# Side-chain substitutions in a minibinder against NapD

The target was NapD, an Escherichia coli chaperone for the periplasmic nitrate reductase NapA. The site lay mainly across its β-strands and adjoining loops.

Target sequence: MHTNWQVCSLVVQAKSERISDISTQLNAFPGCEVAVSDAPSGQLIVVVEAEDSETLIQTIESVRNVEGVLAVSLVYHQQEEQGEETP

Starting minibinder, 93 residues: SKRVRLIAEATDPEGNIVAVIFRAEVRGGIIRVIPHIVRLKDGVAEYDPKIPSKRLKSLKEVEEFLEEFRKVYGDWVKEEIERFIEMVRRLLQ

Predicted starting complex, target first:
Amino acid sequence: MHTNWQVCSLVVQAKSERISDISTQLNAFPGCEVAVSDAPSGQLIVVVEAEDSETLIQTIESVRNVEGVLAVSLVYHQQEEQGEETP
Amino acid sequence: SKRVRLIAEATDPEGNIVAVIFRAEVRGGIIRVIPHIVRLKDGVAEYDPKIPSKRLKSLKEVEEFLEEFRKVYGDWVKEEIERFIEMVRRLLQ
């Protein structure tokens, strides 16, 4: 049993007119949820969960690649404590 | 492990937009509660680490811990706390 569950919070900067559409796209990514969208400031706060670090990184890169996203900053990262579980 | 999370938008007393993110993980009779705040202030988003995660043994202890959280942050998180406690109650059933 190799659990390495990952959680992070991202701040996404984007053009104000793109915030609604970007929010919709990000909410469609597996493990990705928009917690806050603020069109006047051009910001979204996004929570990403993943089964491992590789998947987490791939999701963050997918967020960066959404058209209209100007910057992505990681502001919090936590992983589930490691330990073998008895089946 | 069993997991729940609450993600909500709130406004702090200064008018800043805040993401309220509460998580719980249950493993081996231990409830790890992870409450955190990401605040948008003056165009800068920052994690607010005032209350770190805690390992707890019962729903009653979770309620007590989140009351401490409410005392630190204020009544503006009260609804989110109440919703999250109910989610943890269901997770433990």

On the target, Val7, Val11, Ala35, Val36, Ile45, Val47, Val75 and Tyr76 offered a largely hydrophobic surface. The site also included Trp5 and the acidic Glu33, Glu49, Glu51 and Glu80. All structures and binding outcomes described here were computed predictions, not measurements.

Each step altered the parent sequence, meaning the best design up to that point.

## Step 1: R27K

R27K left predicted affinity essentially unchanged, and the starting design remained the parent sequence. On binder strand 2, Arg27 had formed a salt bridge with target Glu80, which the lysine only grazed. Binder Arg32 paired with Glu80 instead, possibly compensating.

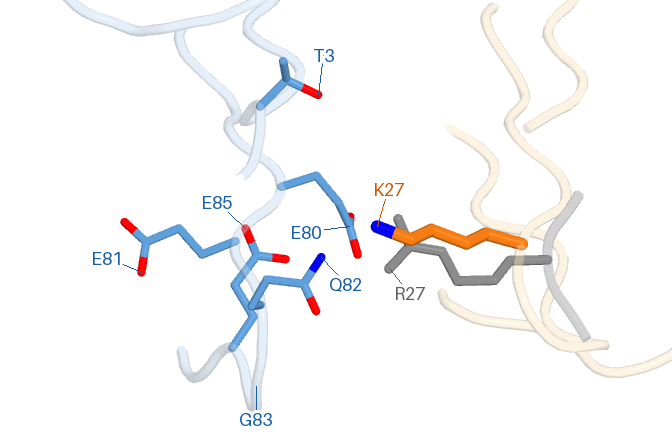
R27K is shown with the old side chain in gray, the new one in orange and target residues, including Glu80, Glu81 and Gln82, in blue. Each close-up shows one of several predicted models, with close polar atoms joined by dashes; the text counts only contacts that most of the models share.

## Step 2: E9M, E25H and H36I

Together, E9M, E25H and H36I were predicted to diminish binding and were dropped. Binder Met9 kept the contact with target Val36, while His25 replaced a like-charge encounter with target Glu80 by a hydrogen bond. On binder strand 3, Ile36 still met target Tyr76 but could not reproduce the histidine's hydrogen bond to target Ser9. That loss may have outweighed the charge relief, although no substitution was isolated.

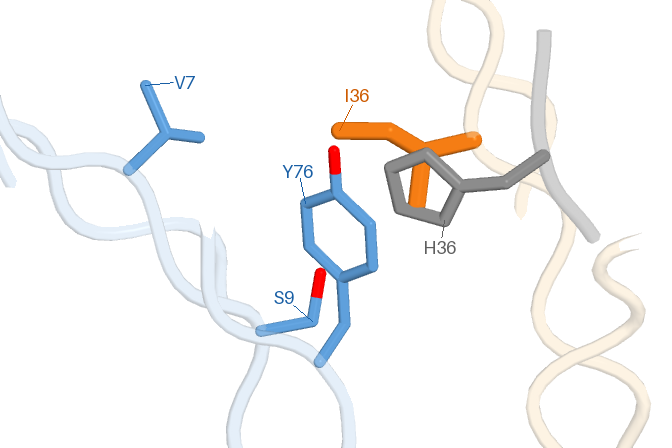
H36I is shown with target Val7, Ser9 and Tyr76.

## Step 3: V44H

V44H made no appreciable difference to predicted binding and was not kept. Valine and histidine at this strand 4 position both merely brushed target Gln43, suggesting a peripheral role.

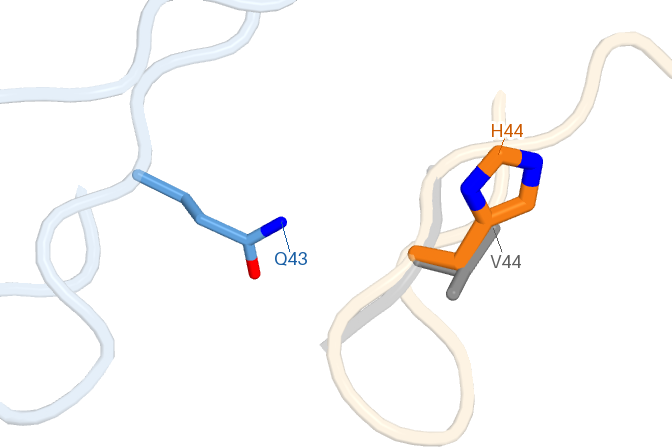
V44H appears beside target Gln43.

## Step 4: I7A, E25R and S53P

Predicted affinity increased greatly with I7A, E25R and S53P, and this variant became the parent sequence. On binder strand 2, Arg25 formed a salt bridge with target Glu80 and lay against target Trp5, turning a likely repulsion into an attraction. On strand 1, the smaller Ala7 retained target Glu33 and Ala35 but gave up Val47. In a binder loop, Pro53 rested on target Gln78, whereas the serine had lacked a consistent partner. Binder Arg3 also switched from target Glu80 to Glu49 and Glu51. Better charge matching was a plausible contributor, but the gain belonged to the combination.

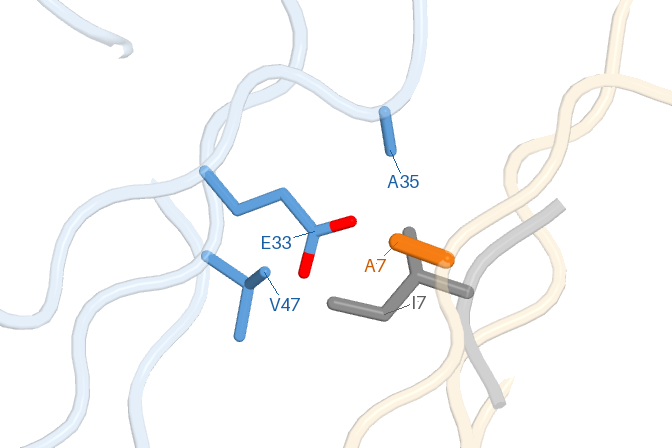
I7A is shown with target Glu33, Ala35 and Val47.

## Step 5: A19L, R32H and A45V

With A19L, R32H and A45V, the design was far less likely to bind, by the model, so the parent sequence stood. Binder Ala19, Arg32 and Ala45 had contacted target Ile45, Trp5 and Val11, respectively. The variant could not be placed reliably, leaving no new contacts to interpret. Enlarging the alanines may have crowded the interface.

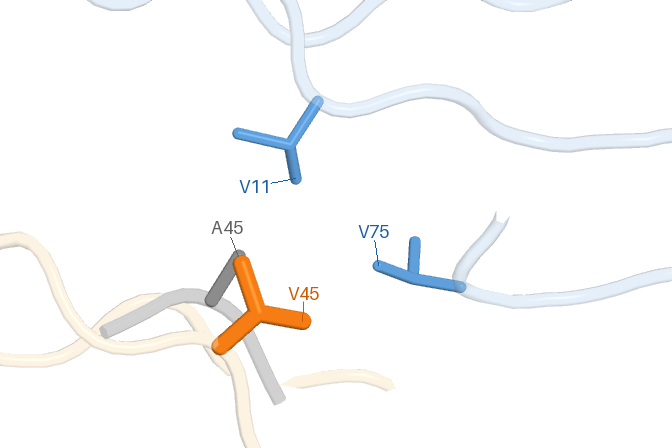
A45V is shown with target Val11 and Val75.

## Step 6: R25N

R25N decreased predicted affinity and was set aside. Binder Asn25 still hydrogen-bonded to target Glu80, but the salt bridge and the contact with target Trp5 were gone. This single substitution suggested that a polar group was not enough, and that arginine's charge, reach or both mattered.

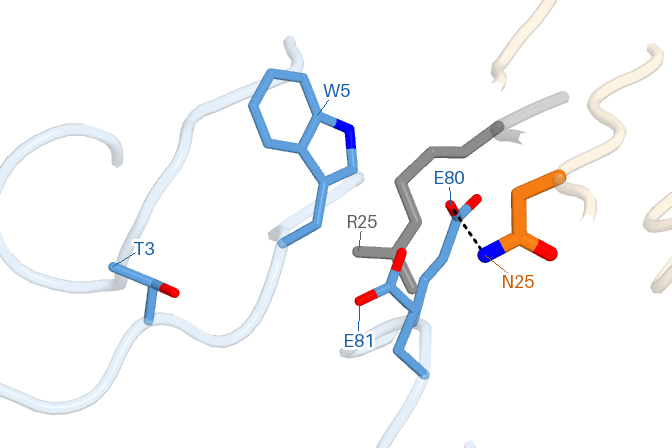
R25N appears with target Thr3, Trp5, Glu80 and Glu81.

## Step 7: E9G, V38H and P53L

The combination of E9G, V38H and P53L was predicted to diminish binding sharply and went no further. Binder Gly9 made a backbone hydrogen bond with target Ala35 but lost the packing against Val36, while binder Leu53 preserved the contact with target Gln78. On strand 3, His38 kept the valine's target partners, Ile45 and Val75, and added Tyr76 and a hydrogen bond to Ser9. Binder Ala45 slipped from target Val11 to Val75. A bulkier, polar ring on a hydrophobic patch may have been costly, as may a flexible glycine within a strand.

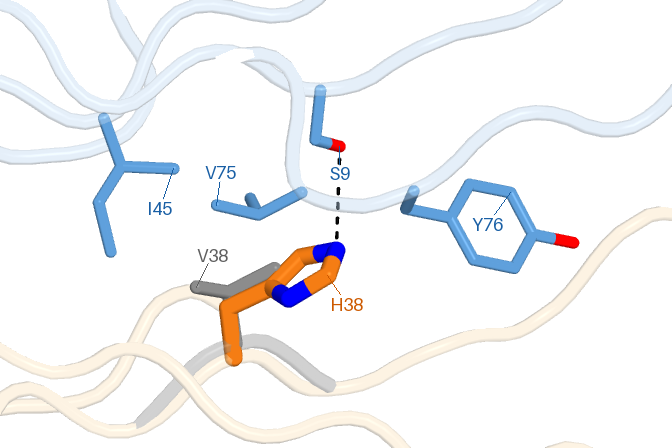
V38H is shown with target Ser9, Ile45, Val75 and Tyr76.

## Step 8: A7K, E9L and I34F

A7K, E9L and I34F brought a large decrease in predicted affinity, and none was retained. In the parent sequence, Ala7 had sat against target Glu33 and Ala35, Glu9 against target Val36, and Ile34 among target Trp5, Val7, Tyr76 and Gln78. No trustworthy arrangement of the new complex emerged. Lysine or phenylalanine might have been too large for its space, but the cause remained unresolved.

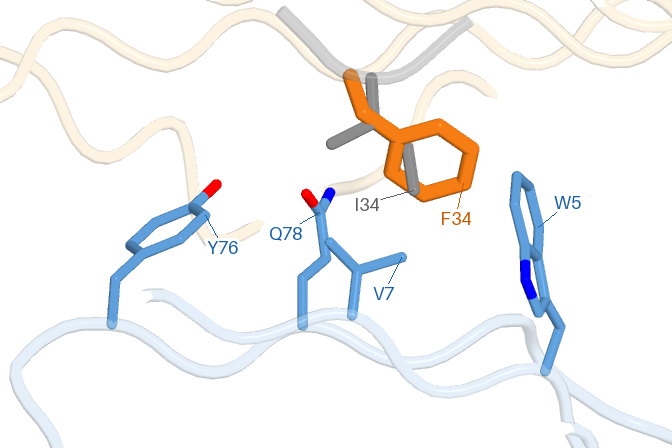
I34F appears with target Trp5, Val7, Tyr76 and Gln78.

## Step 9: R25G

By the model, R25G made the design less likely to bind, and the arginine stayed. Without a side chain, binder position 25 lost both Trp5 and Glu80 on the target. As with asparagine, binder Arg3 also lost its salt bridges to target Glu49 and Glu51, so Arg25 may have helped organize nearby charge pairs.

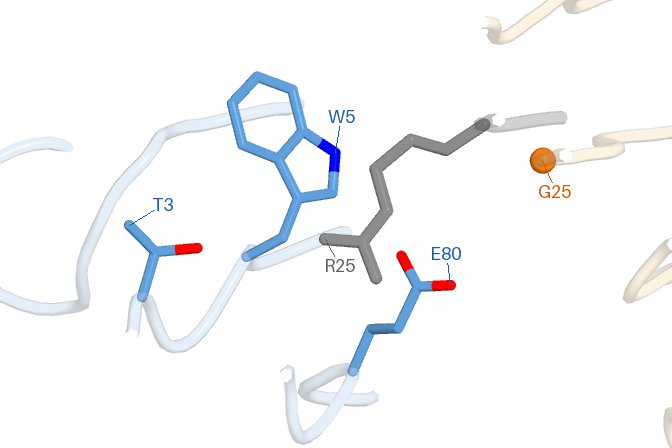
R25G is shown with target Thr3, Trp5 and Glu80.

## Step 10: V4A, R23N and R32L

V4A, R23N and R32L were predicted to boost binding, and all entered the parent sequence. Binder position 4 had no lasting target contact before or after. On strand 2, Asn23 stayed against target Trp5 and Val7 but gave up the arginine's contact with Val47 and its salt bridges to Glu33 and Glu49. Binder Arg5 picked up target Val47 and a salt bridge to Glu33. On strand 3, Leu32 kept target Trp5 and added Glu80. Leucine may have suited the tryptophan ring, and removing arginines may have eased competition for the same acidic partners, though neither idea was tested separately.

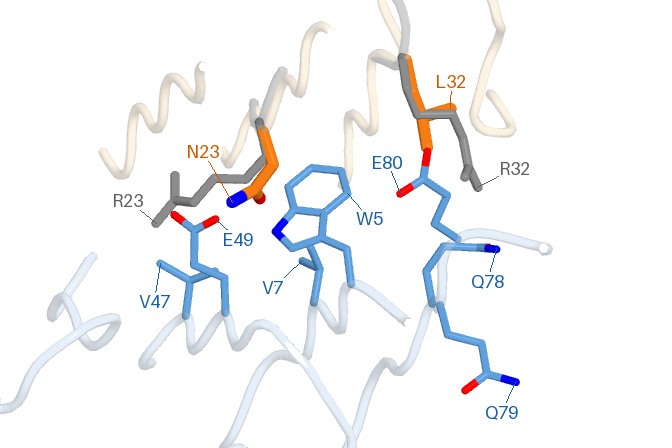
R23N and R32L are shown with target residues including Trp5, Val7, Val47, Glu49 and Glu80.

## Step 11: R3Y, N23Y and A24M

After R3Y, N23Y and A24M, predicted affinity decreased steeply, and the set was discarded. On binder strand 1, Tyr3 still touched target Trp5 and Glu49 but could not replace the arginine's salt bridges to Glu49 and Glu51. Binder Tyr23 kept target Trp5 and Val7, while Met24 lost the alanine's marginal contact with that tryptophan. Removing a positive charge beside the acidic residues was one plausible cost, and added bulk was another.

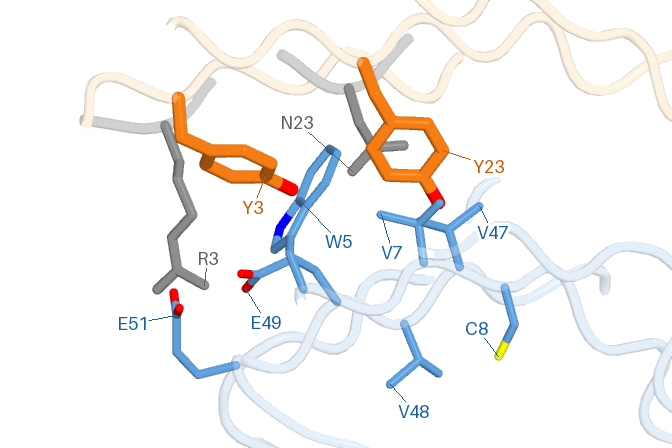
N23Y and R3Y appear with target residues including Trp5, Val7, Glu49 and Glu51.

## Step 12: M87K

Predicted affinity held about level with M87K, which was not adopted. Neither residue at this position in binder helix 2 engaged the target consistently, and contact changes elsewhere had no evident net effect.

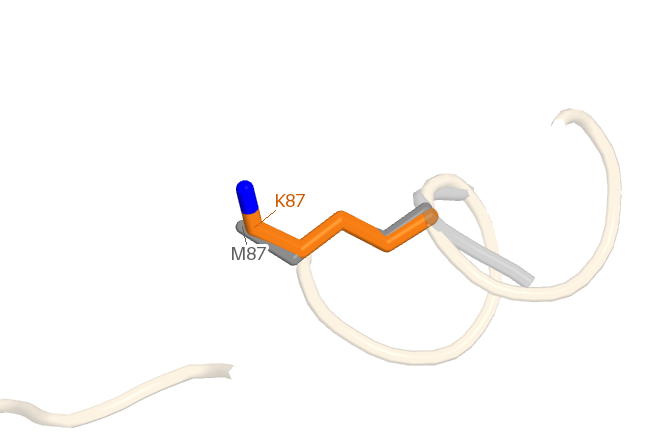
M87K is shown with no target residue near enough to draw.

## Step 13: I21M

I21M slightly increased predicted affinity and was carried forward. On binder strand 2, the isoleucine had contacted target Ala35 and Val47. Methionine kept both and also reached Ile45. Its longer, unbranched side chain probably followed this hydrophobic surface a little better. Losses elsewhere, including the contact between binder Val38 and target Val75, may have limited the benefit.

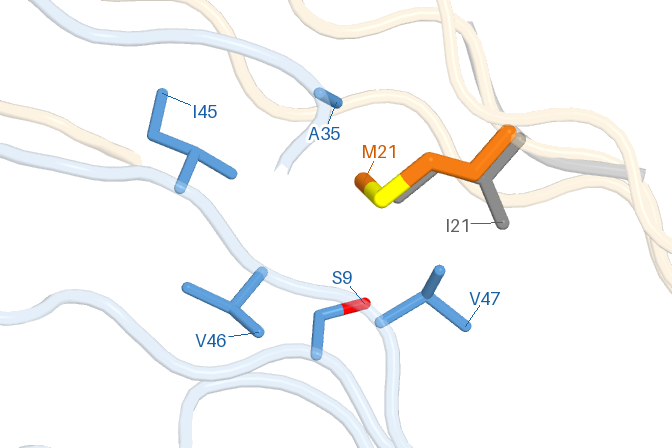
I21M is shown with target residues including Ala35, Ile45 and Val47.

## Step 14: A7V

A7V was predicted to diminish binding, so the parent sequence kept its alanine. Binder Val7 met the same target residues, Glu33 and Ala35, while neighboring binder Arg5 lost its packing against target Gly31, Glu33 and Val47. The branched side chain appeared to disturb its neighbor without gaining a partner, consistent with the lower-ranked designs that carried isoleucine or lysine here.

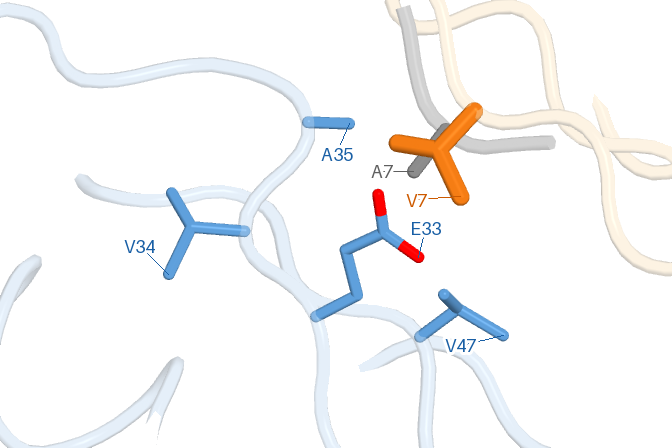
A7V appears with target Glu33, Val34, Ala35 and Val47.

## Step 15: I17V, A19L and A24M

I17V, A19L and A24M, all on binder strand 2, made binding far less likely, by the model, and were rejected. The shorter Val17 retained only a glancing contact with target Val36. Binder Leu19 reached that valine as well as target Ile45, and Met24 again found no stable partner. The binder shifted on the target, and its Arg3 lost the salt bridge to target Glu51. Leucine may have wedged the surfaces apart, which would also fit step 5, but it was never tested alone.

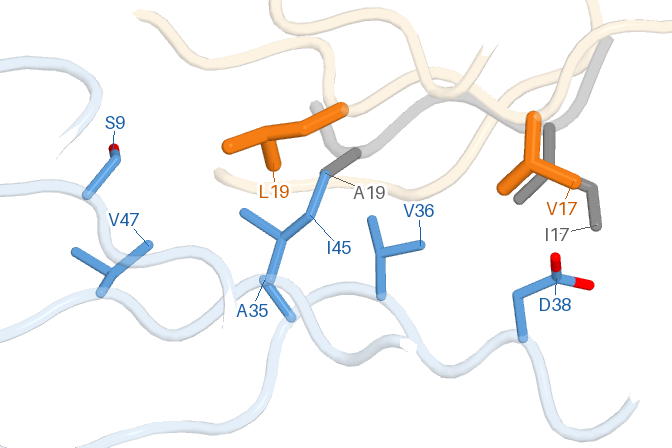
A19L and I17V are shown with target residues including Val36, Asp38 and Ile45.

## The highest-ranked design

The step 13 variant ranked highest, with predicted binding far better than that of the starting design. It carried V4A, I7A, I21M, R23N, E25R, R32L and S53P.

Final sequence: SKRARLAAEATDPEGNIVAVMFNARVRGGIILVIPHIVRLKDGVAEYDPKIPPKRLKSLKEVEEFLEEFRKVYGDWVKEEIERFIEMVRRLLQ

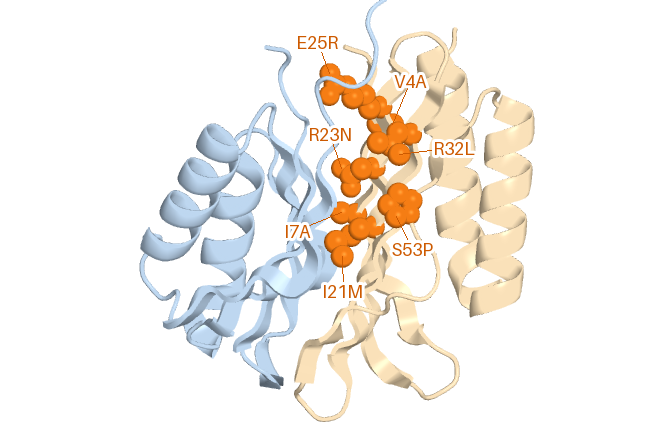
The whole complex is shown with the target in pale blue, the binder in pale orange and side chains that differ from the start as orange spheres.

## What the predictions favored against NapD

The predictions favored a close-fitting hydrophobic center, with binder Ala7 against target Ala35, Ala19 and Val38 against target Ile45, and Ala45 against target Val11. A flexible Met21 spanning target Ala35, Ile45 and Val47 gave a small advantage. Binder Leu32 and Ile34 covered target Trp5, while binder His36 supplied a hydrogen bond to target Ser9.

Around that center, the favored design placed arginines opposite acidic residues: binder Arg3 at target Glu51, Arg5 at target Glu33 and Glu49, and Arg25 at target Glu80. Positive charge was not needed everywhere, since the best design had neutral residues at positions 23 and 32.

The clearest changes to avoid, each supported by single substitutions, were enlarging binder Ala7 and replacing Arg25 with a short, neutral residue. Combined substitutions argued more tentatively against extra bulk at binder positions 19, 24, 34, 38 and 45, and against giving up Arg3, Glu9 or His36.